# Fitting a minibinder to a peptidase U32 C-terminal domain

How can a helical protein grip a surface where greasy side chains lie among charged and polar ones? It must cover the nonpolar patches while finding partners for the polar groups it shields from water. The strands and loops of this site, on a peptidase family U32 C-terminal domain-containing protein, pose that problem. All structures and binding effects here are computed, and none has been tested experimentally.

Target sequence: MSGNRIGKVTHYFDRISVAVLELTDKIRVGDTLHFLGHATDFKQEVKSLQIEHQNVDEARPGQDVALKVAQKVHPNDAVFKITGEEL

Starting 76-residue binder: SKAEKFLELAGEFISLVLAGKFDEKAFELLAEINELIIENNFDYKSFASKEAREIFIELSEFAKFMGFKSAEELNQ

This is the structural model for those sequences.
Amino acid sequence: MSGNRIGKVTHYFDRISVAVLELTDKIRVGDTLHFLGHATDFKQEVKSLQIEHQNVDEARPGQDVALKVAQKVHPNDAVFKITGEEL
Amino acid sequence: SKAEKFLELAGEFISLVLAGKFDEKAFELLAEINELIIENNFDYKSFASKEAREIFIELSEFAKFMGFKSAEELNQ
């Protein structure tokens, strides 16, 4: 049902719809992520990732990564990487 | 005024990011916004409206996250 857990949301910039993630596993542009918390439940494809002021193709544990999200997220929402879609 | 210029650049930046255009132009705008904050020593009280204060707080925090120096970091 849920995929491999890759981290959690640490911050959400509401005006620009950007989330910051703390990672425990690697993610790449093209991955499908599932954001899940008490008020949060949606999936989206990673279209771009930002580390510092650069677009990157991959983010790894220990890097603070930003990405635009399709819906509002909240600090501590869990994030999963989905393989073999069960939508 | 410089506060009006900040809000103009902020609006342009927000529009680009919301349209999914998180690219070189957006980063250039954010750098320019950050420069205005530093040059004018803006803080949240530099803006009269609640909306402008919220925009200032969010973009100053985002600029810091994206690796741009804040006035606090330059004054350490």
């Amino acid at each position: 049902m849920s995929g491999n857990r890759i981290g959690k949301v640490t911050h959400y910039f509401d005006r620009i719809s950007v989330a910051v993630l703390e990672l425990t596993d690697k993610i790449r542009v093209g991955d499908t992520l599932h954001f899940l918390g008490h008020a949060t439940d949606f999936k989206q494809e990673v279209k771009s990732l930002q580390i510092e002021h650069q677009n990157v193709d991959e983010a790894r544990p220990g890097q603070d990564v930003a990405l635009k999200v399709a819906q509002k997220v909240h600090p501590n929402d869990a994030v999963f990487k989905i393989t073999g879609e069960e939508l | 005024s410089k506060a009006e210029k900040f809000l103009e650049l902020a609006g342009e930046f927000i529009s680009l990011v919301l349209a999914g255009k998180f690219d070189e132009k957006a980063f250039e705008l954010l750098a320019e916004i950050n420069e205005l904050i530093i040059e004018n020593n803006f803080d949240y009280k530099s803006f009269a409206s609640k909306e402008a204060r919220e925009i200032f707080i969010e973009l100053s925090e985002f600029a810091k996250f994206m690796g741009f120096k804040s006035a606090e970091e330059l004054n350490q």

Each step makes several swaps in the reference, the best design so far, and is judged against it. Residues belong to the binder unless marked as the target's.

## Step 1: F27L, E58Q, F68L

Q: Before these swaps go on the order sheet, are they predicted to hurt binding?

A: Yes, predicted binding suffers, and the reference stays. In helix 2, Phe27 spans target Gln50, His53, Gln54 and Asn55; leucine reaches only His53. Loop residue 68 loses target His53. In helix 3, Gln58 gains a hydrogen bond to target Asp14 but loses target Phe13 and Ile16. Removing broad aromatic faces may be the cost.

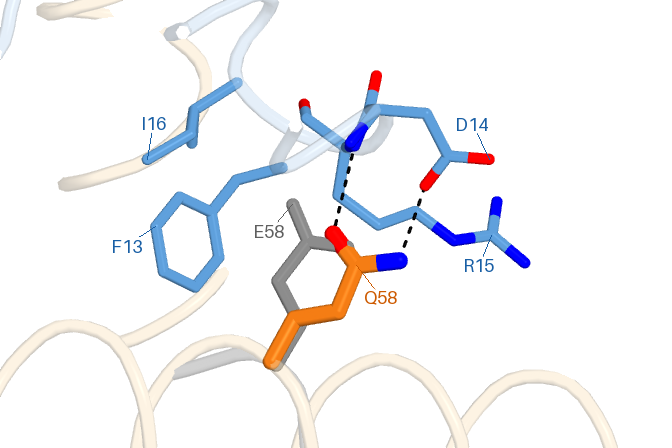
E58Q, with the old side chain gray, the new one orange, and target Phe13, Asp14, Arg15 and Ile16 blue. Each close-up shows one of several predicted models, with close polar atoms joined by dashes; the text follows the consensus of the predictions, so the two can differ.

## Step 2: L18E, F22S, M66L

Q: Might this variant be expected to bind more poorly?

A: Yes, poorer binding is expected. Backbone hydrogen bonds survive, but Glu18 in helix 1 leaves target Ile16, and Ser22 in the following loop leaves target Gln50. Leu66 in helix 3 keeps target His53 while losing Gln50 and Glu52. Polar side chains at 18 and 22 probably replace nonpolar packing poorly.

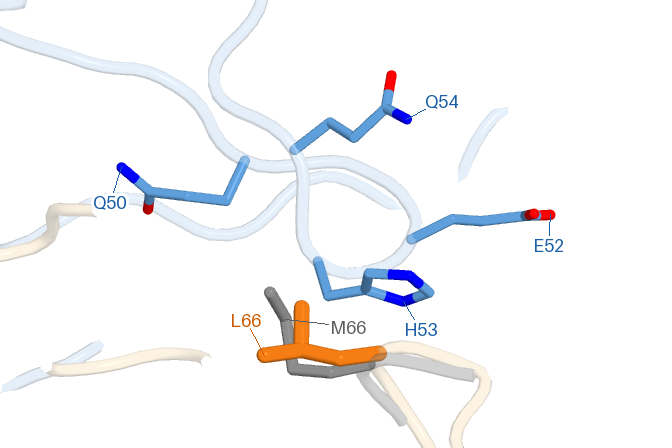
M66L beside target Gln50, Glu52, His53 and Gln54.

## Step 3: L29I, E54D, E58Q, M66Q

Q: Assume these swaps are introduced. Is binding predicted to drop?

A: No, it is predicted to rise, and this becomes the reference. Gln66 gives up packing on target Gln50 and Glu52 but adds a side-chain hydrogen bond to the target His53 backbone. Gln58 hydrogen-bonds to target Asp14, which an amide can approach without glutamate's repulsion. Asp54 keeps the salt bridge to target Arg15, though close to that same Asp14; Ile29 makes no steady contact. The amides plausibly help, but neither is tested alone.

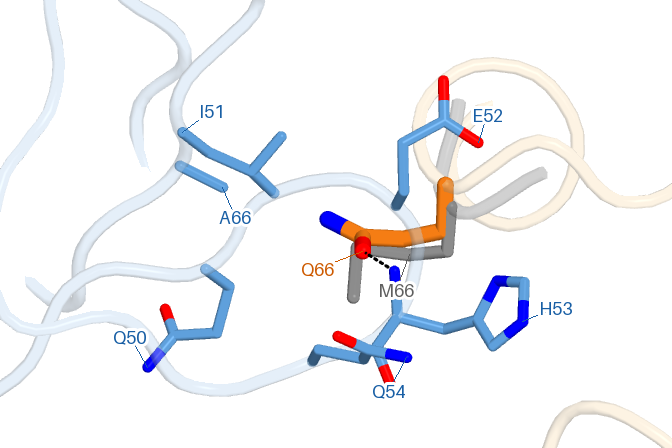
M66Q beside target Gln50, Ile51, Glu52 and His53.

## Step 4: F13L, F22L, F27W, F62M

Q: After these swaps, does predicted binding go down?

A: Yes, sharply, and no reliable complex emerges. The original rings cover much of the site: Phe13 meets target Ile16, Phe22 target Val18 and Gln50, Phe27 the area around target His53, and Phe62 target Phe13, Ile16 and Val18. Reshaping them together may spoil the fit despite retaining nonpolar character.

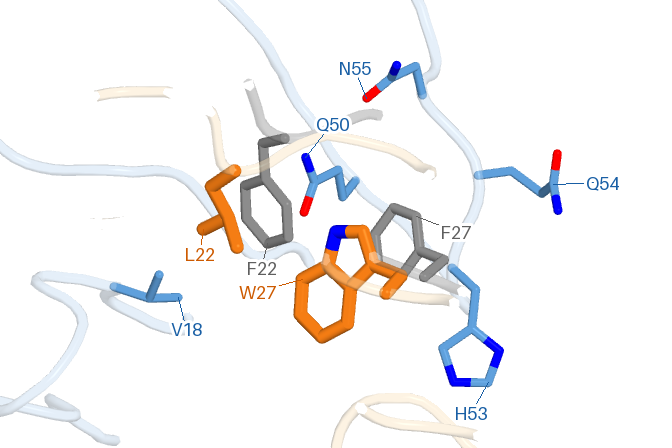
F27W and F22L near target Val18, Gln50, His53 and Asn55.

## Step 5: I33V, I55V, E61Q

Q: Is there any predicted binding benefit from these swaps?

A: No clear benefit or harm, so the reference stays. In helix 3, Val55 still packs against target Arg15 and Gln61 against target Phe13, suggesting that neither the extra carbon nor the charge is essential. Position 33 has no steady contact either way.

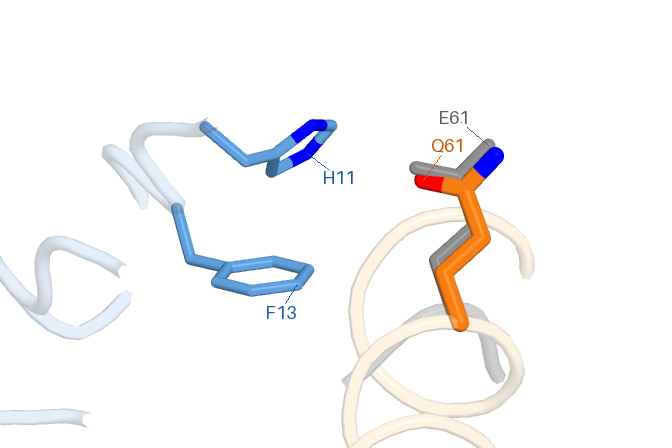
E61Q beside target His11 and Phe13.

## Step 6: Q58K, Q66Y, G67R

Q: What do these swaps do to the predicted strength of the complex?

A: They weaken it greatly, leaving the binder's placement uncertain. Both hydrogen-bonding glutamines are gone. Lys58 would put positive charge near target Arg15, while Tyr66 and Arg67 add bulk by target Glu52 and His53, where Gly67 only grazes the surface. Repulsion and crowding are possible causes.

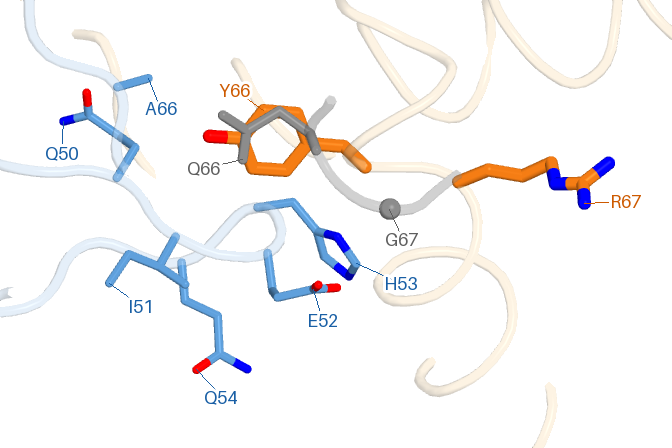
Q66Y and G67R, laid onto the reference's pose, near target Gln50, Glu52 and His53.

## Step 7: F22M, K69P, L74V

Q: Before ordering this variant, should we expect the swaps to hurt binding?

A: No, they are predicted to help, and all carry forward. Met22 preserves phenylalanine's packing on target Val18 and Gln50 and its backbone hydrogen bond to target Asn55, so a ring appears unnecessary here. Pro69 and Val74 have no steady target contacts. Proline might stiffen its loop, but the contacts do not explain the gain.

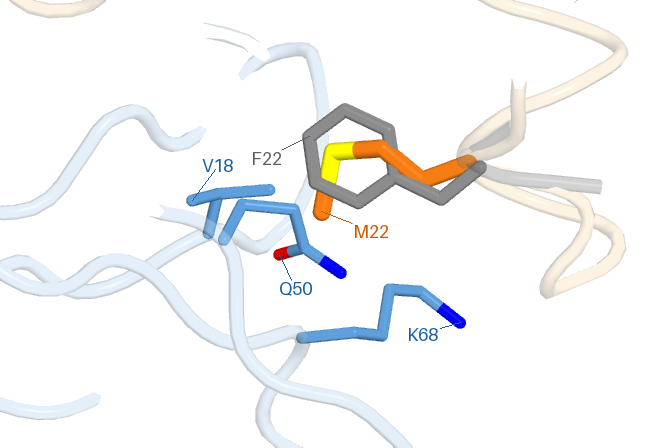
F22M beside target Val18, Gln50 and Lys68.

## Step 8: L18V, F27L, E51L, F65Y

Q: Might these swaps be expected to give a poorer binder?

A: Yes, much poorer binding is expected. Val18 loses target Ile16, Leu27 loses target Gln50, and Leu51 cannot keep glutamate's salt bridge to target Arg15. Tyr65 retains target Val20 but trades Asp64, Val65 and Ala66 for the target's His11 and Phe13. Lost packing and lost charge pairing probably add up.

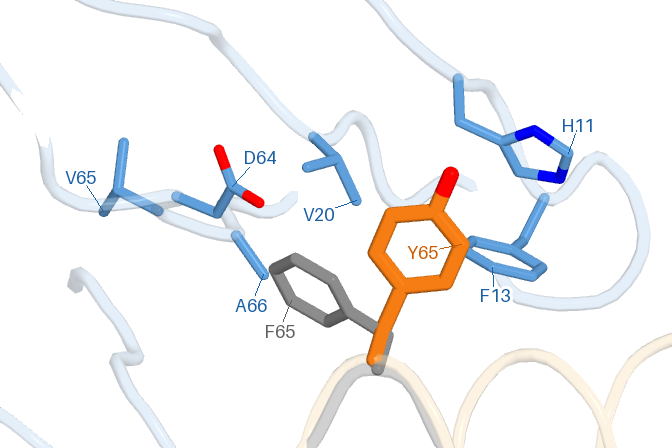
F65Y among target His11, Phe13, Val20 and Ala66.

## Step 9: E35K, A48S, D54E, Q58E

Q: Suppose these swaps are made. Is binding predicted to fall?

A: Yes, it is predicted to fall. Positions 35 and 48 make no steady contact. Glu54 keeps the target Arg15 salt bridge and avoids the close approach to target Asp14. Glu58 regains a hydrogen bond to the target Ile16 backbone but loses glutamine's bond to the Asp14 side chain. This supports the Asp54 and Gln58 pairing, and hints that step 1 suffers from its leucines.

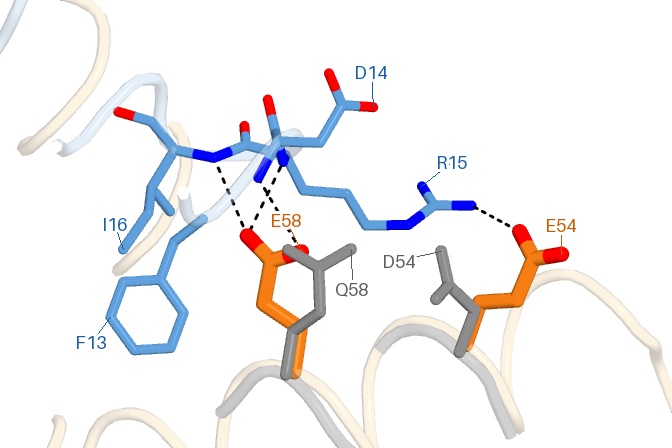
Q58E and D54E beside target Phe13, Asp14, Arg15 and Ile16.

## Step 10: V17M, Q58M, F65D

Q: With these swaps in place, does modelled binding decline?

A: Yes, steeply, with no dependable binding arrangement. Met58 cannot reproduce the amide's hydrogen bonds to target Asp14 and Arg15. Asp65 would put charge against target Val20, and Met17 lengthens a side chain already touching target Ile16. Any of these could be responsible.

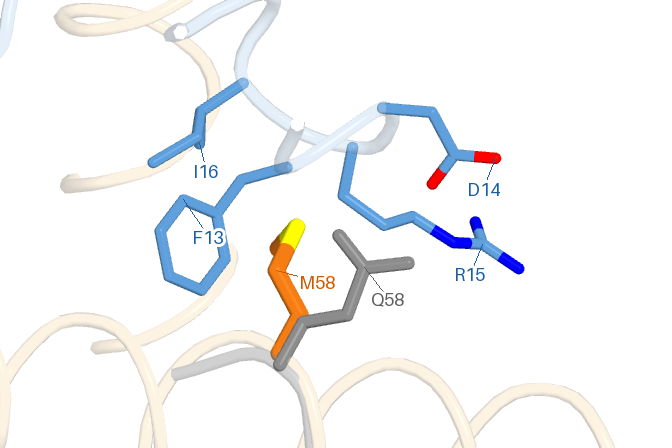
Q58M, laid onto the reference's pose, near target Phe13, Asp14 and Arg15.

## Step 11: F13M, L18I, M22E, E51Q

Q: Do these swaps offer any predicted benefit?

A: None; they are a large predicted liability. Met13 and Ile18 both lose target Ile16, suggesting that shape matters as well as greasiness. Glu22 exchanges packing on target Val18 and Gln50 for a hydrogen bond to target Ser48. Neutral Gln51 loses the salt bridge and only brushes target Arg15.

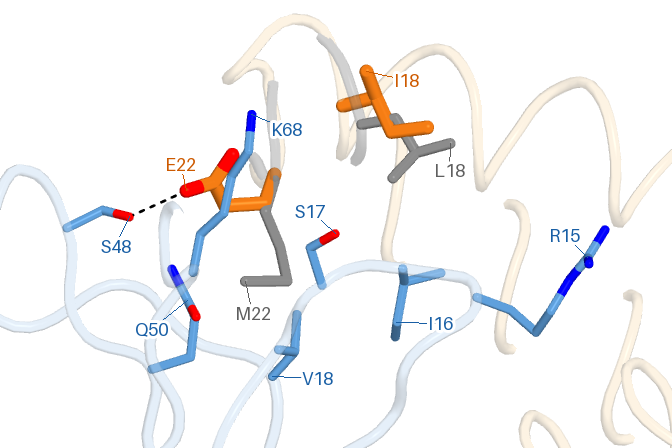
M22E and L18I near target Ile16, Val18, Ser48 and Gln50.

## Step 12: G11Y, I55V, E61Q

Q: How do these swaps affect the complex's computed strength?

A: They do nothing notable, and the reference stands. As in step 5, Val55 and Gln61 keep their packing on target Arg15 and Phe13. Position 11 in helix 1 has no steady target contact, which may be why so large a side chain is tolerated.

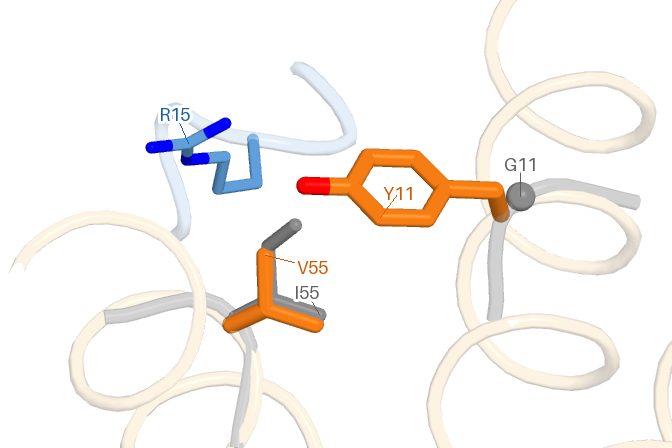
I55V and G11Y, shown with target Arg15.

## Step 13: F13I, D23L, F27Y, F62E

Q: Before this design is ordered, do the models say its swaps hurt binding?

A: Yes, predicted binding suffers badly, and no trustworthy pose is found. Glu62 would bury a charge against target Phe13, Ile16 and Val18, a likely penalty. However, the rings packing at 13 and 27 also change, as does Asp23 at the fringe of target Asn55, so the cause is unresolved.

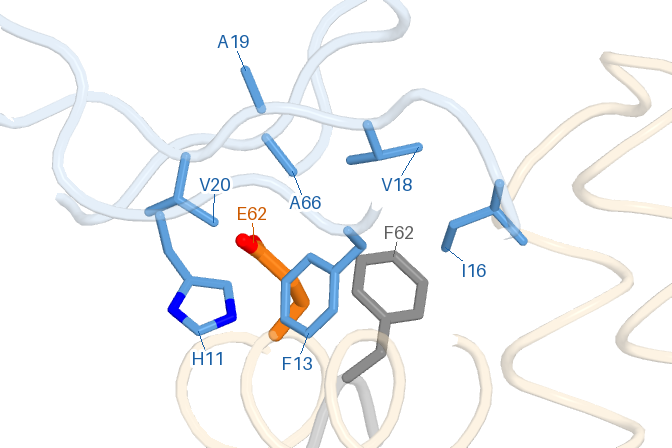
F62E, laid onto the reference's pose, near target Phe13, Ile16 and Val18.

## Step 14: E51D, Q58D, F65Y, Q66M

Q: Might weaker binding be expected from this combination?

A: Yes, weaker binding is expected. Asp51 keeps the target Arg15 salt bridge, but the shorter Asp58 loses glutamine's hydrogen bonds and touches only target Phe13. Met66 adds packing on target Gln50 and Ala66 while losing the side-chain bond to the target His53 backbone. Tyr65 again moves toward target His11 and Phe13. The extra packing apparently fails to repay the lost hydrogen bonds.

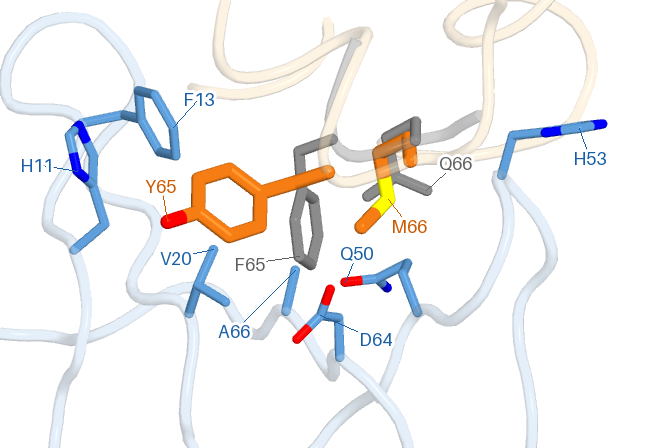
Q66M and F65Y near target His11, Phe13, Val20, Gln50 and His53.

## Step 15: F65Y, Q66F, F68Y

Q: Assume these swaps are in place. Is a drop in binding predicted?

A: Yes, a large drop is predicted. Phe66 spreads over target Ile51, Glu52, His53 and Ala66, but its ring cannot hydrogen-bond as glutamine does. Tyr65 packs only on target His11 and Val20, Tyr68 keeps target His53, and Met22 loses target Val18. Added bulk may disturb the fit.

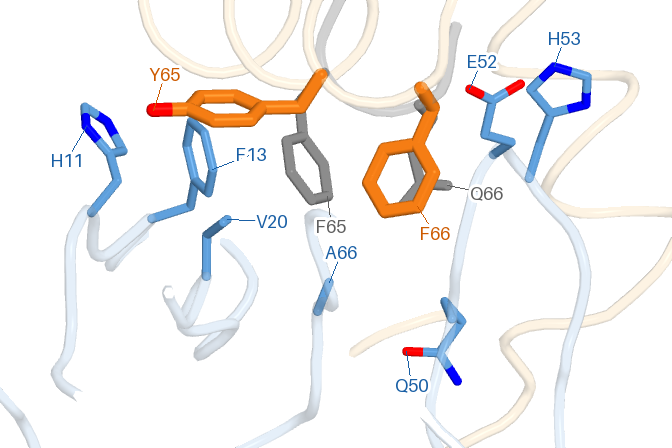
Q66F and F65Y near target His11, Val20, Glu52 and His53.

## Step 16: G11Y, I33V, Y44E

Q: Once these swaps are made, does predicted binding go down?

A: No, it goes up, making this the reference. None of these positions has a steady target contact before or after, so the contacts offer no explanation. G11Y and I33V each appear in earlier neutral steps, which points tentatively to loop residue Glu44, though the combination could matter.

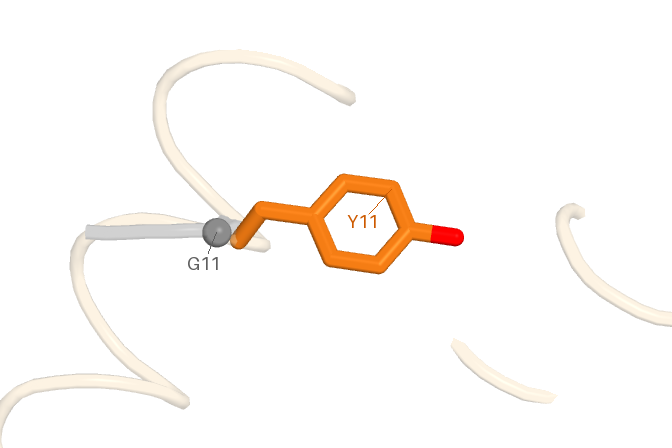
G11Y, with no target residue close enough to be drawn.

## Step 17: V17Y, L18M, D23H

Q: Is any binding benefit predicted for these swaps?

A: None; the predicted loss is large, and the binder cannot be placed reliably. In the reference, Val17 and Leu18 pack on target Ile16 while their backbone hydrogen-bonds to target Lys68. Bulkier or longer replacements may dislodge this end of helix 1. A role for His23, near target Asn55, cannot be excluded.

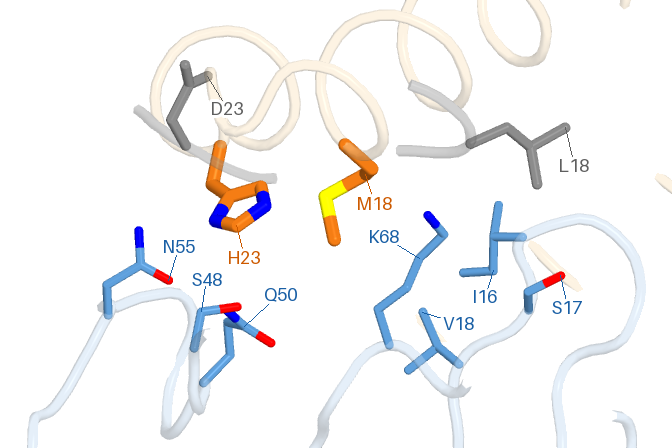
L18M and D23H, laid onto the reference's pose, near target Ile16, Asn55 and Lys68.

## What this target wants

The best design combines steps 3, 7 and 16. It has a confidently modelled interface and far better predicted binding than the start.

Final sequence: SKAEKFLELAYEFISLVLAGKMDEKAFEILAEVNELIIENNFDEKSFASKEARDIFIQLSEFAKFQGFPSAEEVNQ

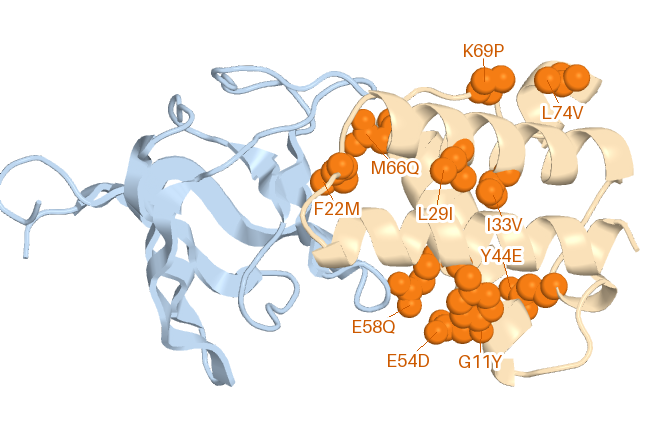
The final complex, with the target pale blue, the binder pale orange, and side chains that differ from the start as orange spheres.

The predictions favor a closely fitted nonpolar center: Phe13, Ile14, Val17 and Leu18 around target Ile16, Phe62 across target Phe13, Ile16 and Val18, and Phe65 on target Val20. Met22 covers target Val18 and Gln50, while Phe27 and Phe68 meet target His53.

At the polar edges, they favor acids at 51 and 54 for target Arg15, Gln58 for the target's Asp14 and Arg15 loop, and Gln66 for the target His53 backbone. Positions 55 and 61 tolerate conservative swaps.

Since swaps come in groups, individual preferences remain inferences. The predictions argue against polar or charged replacements at 18, 22, 62 and 65, losing the acid at 51, replacing the interface phenylalanines that remain, and putting an aromatic ring at 66.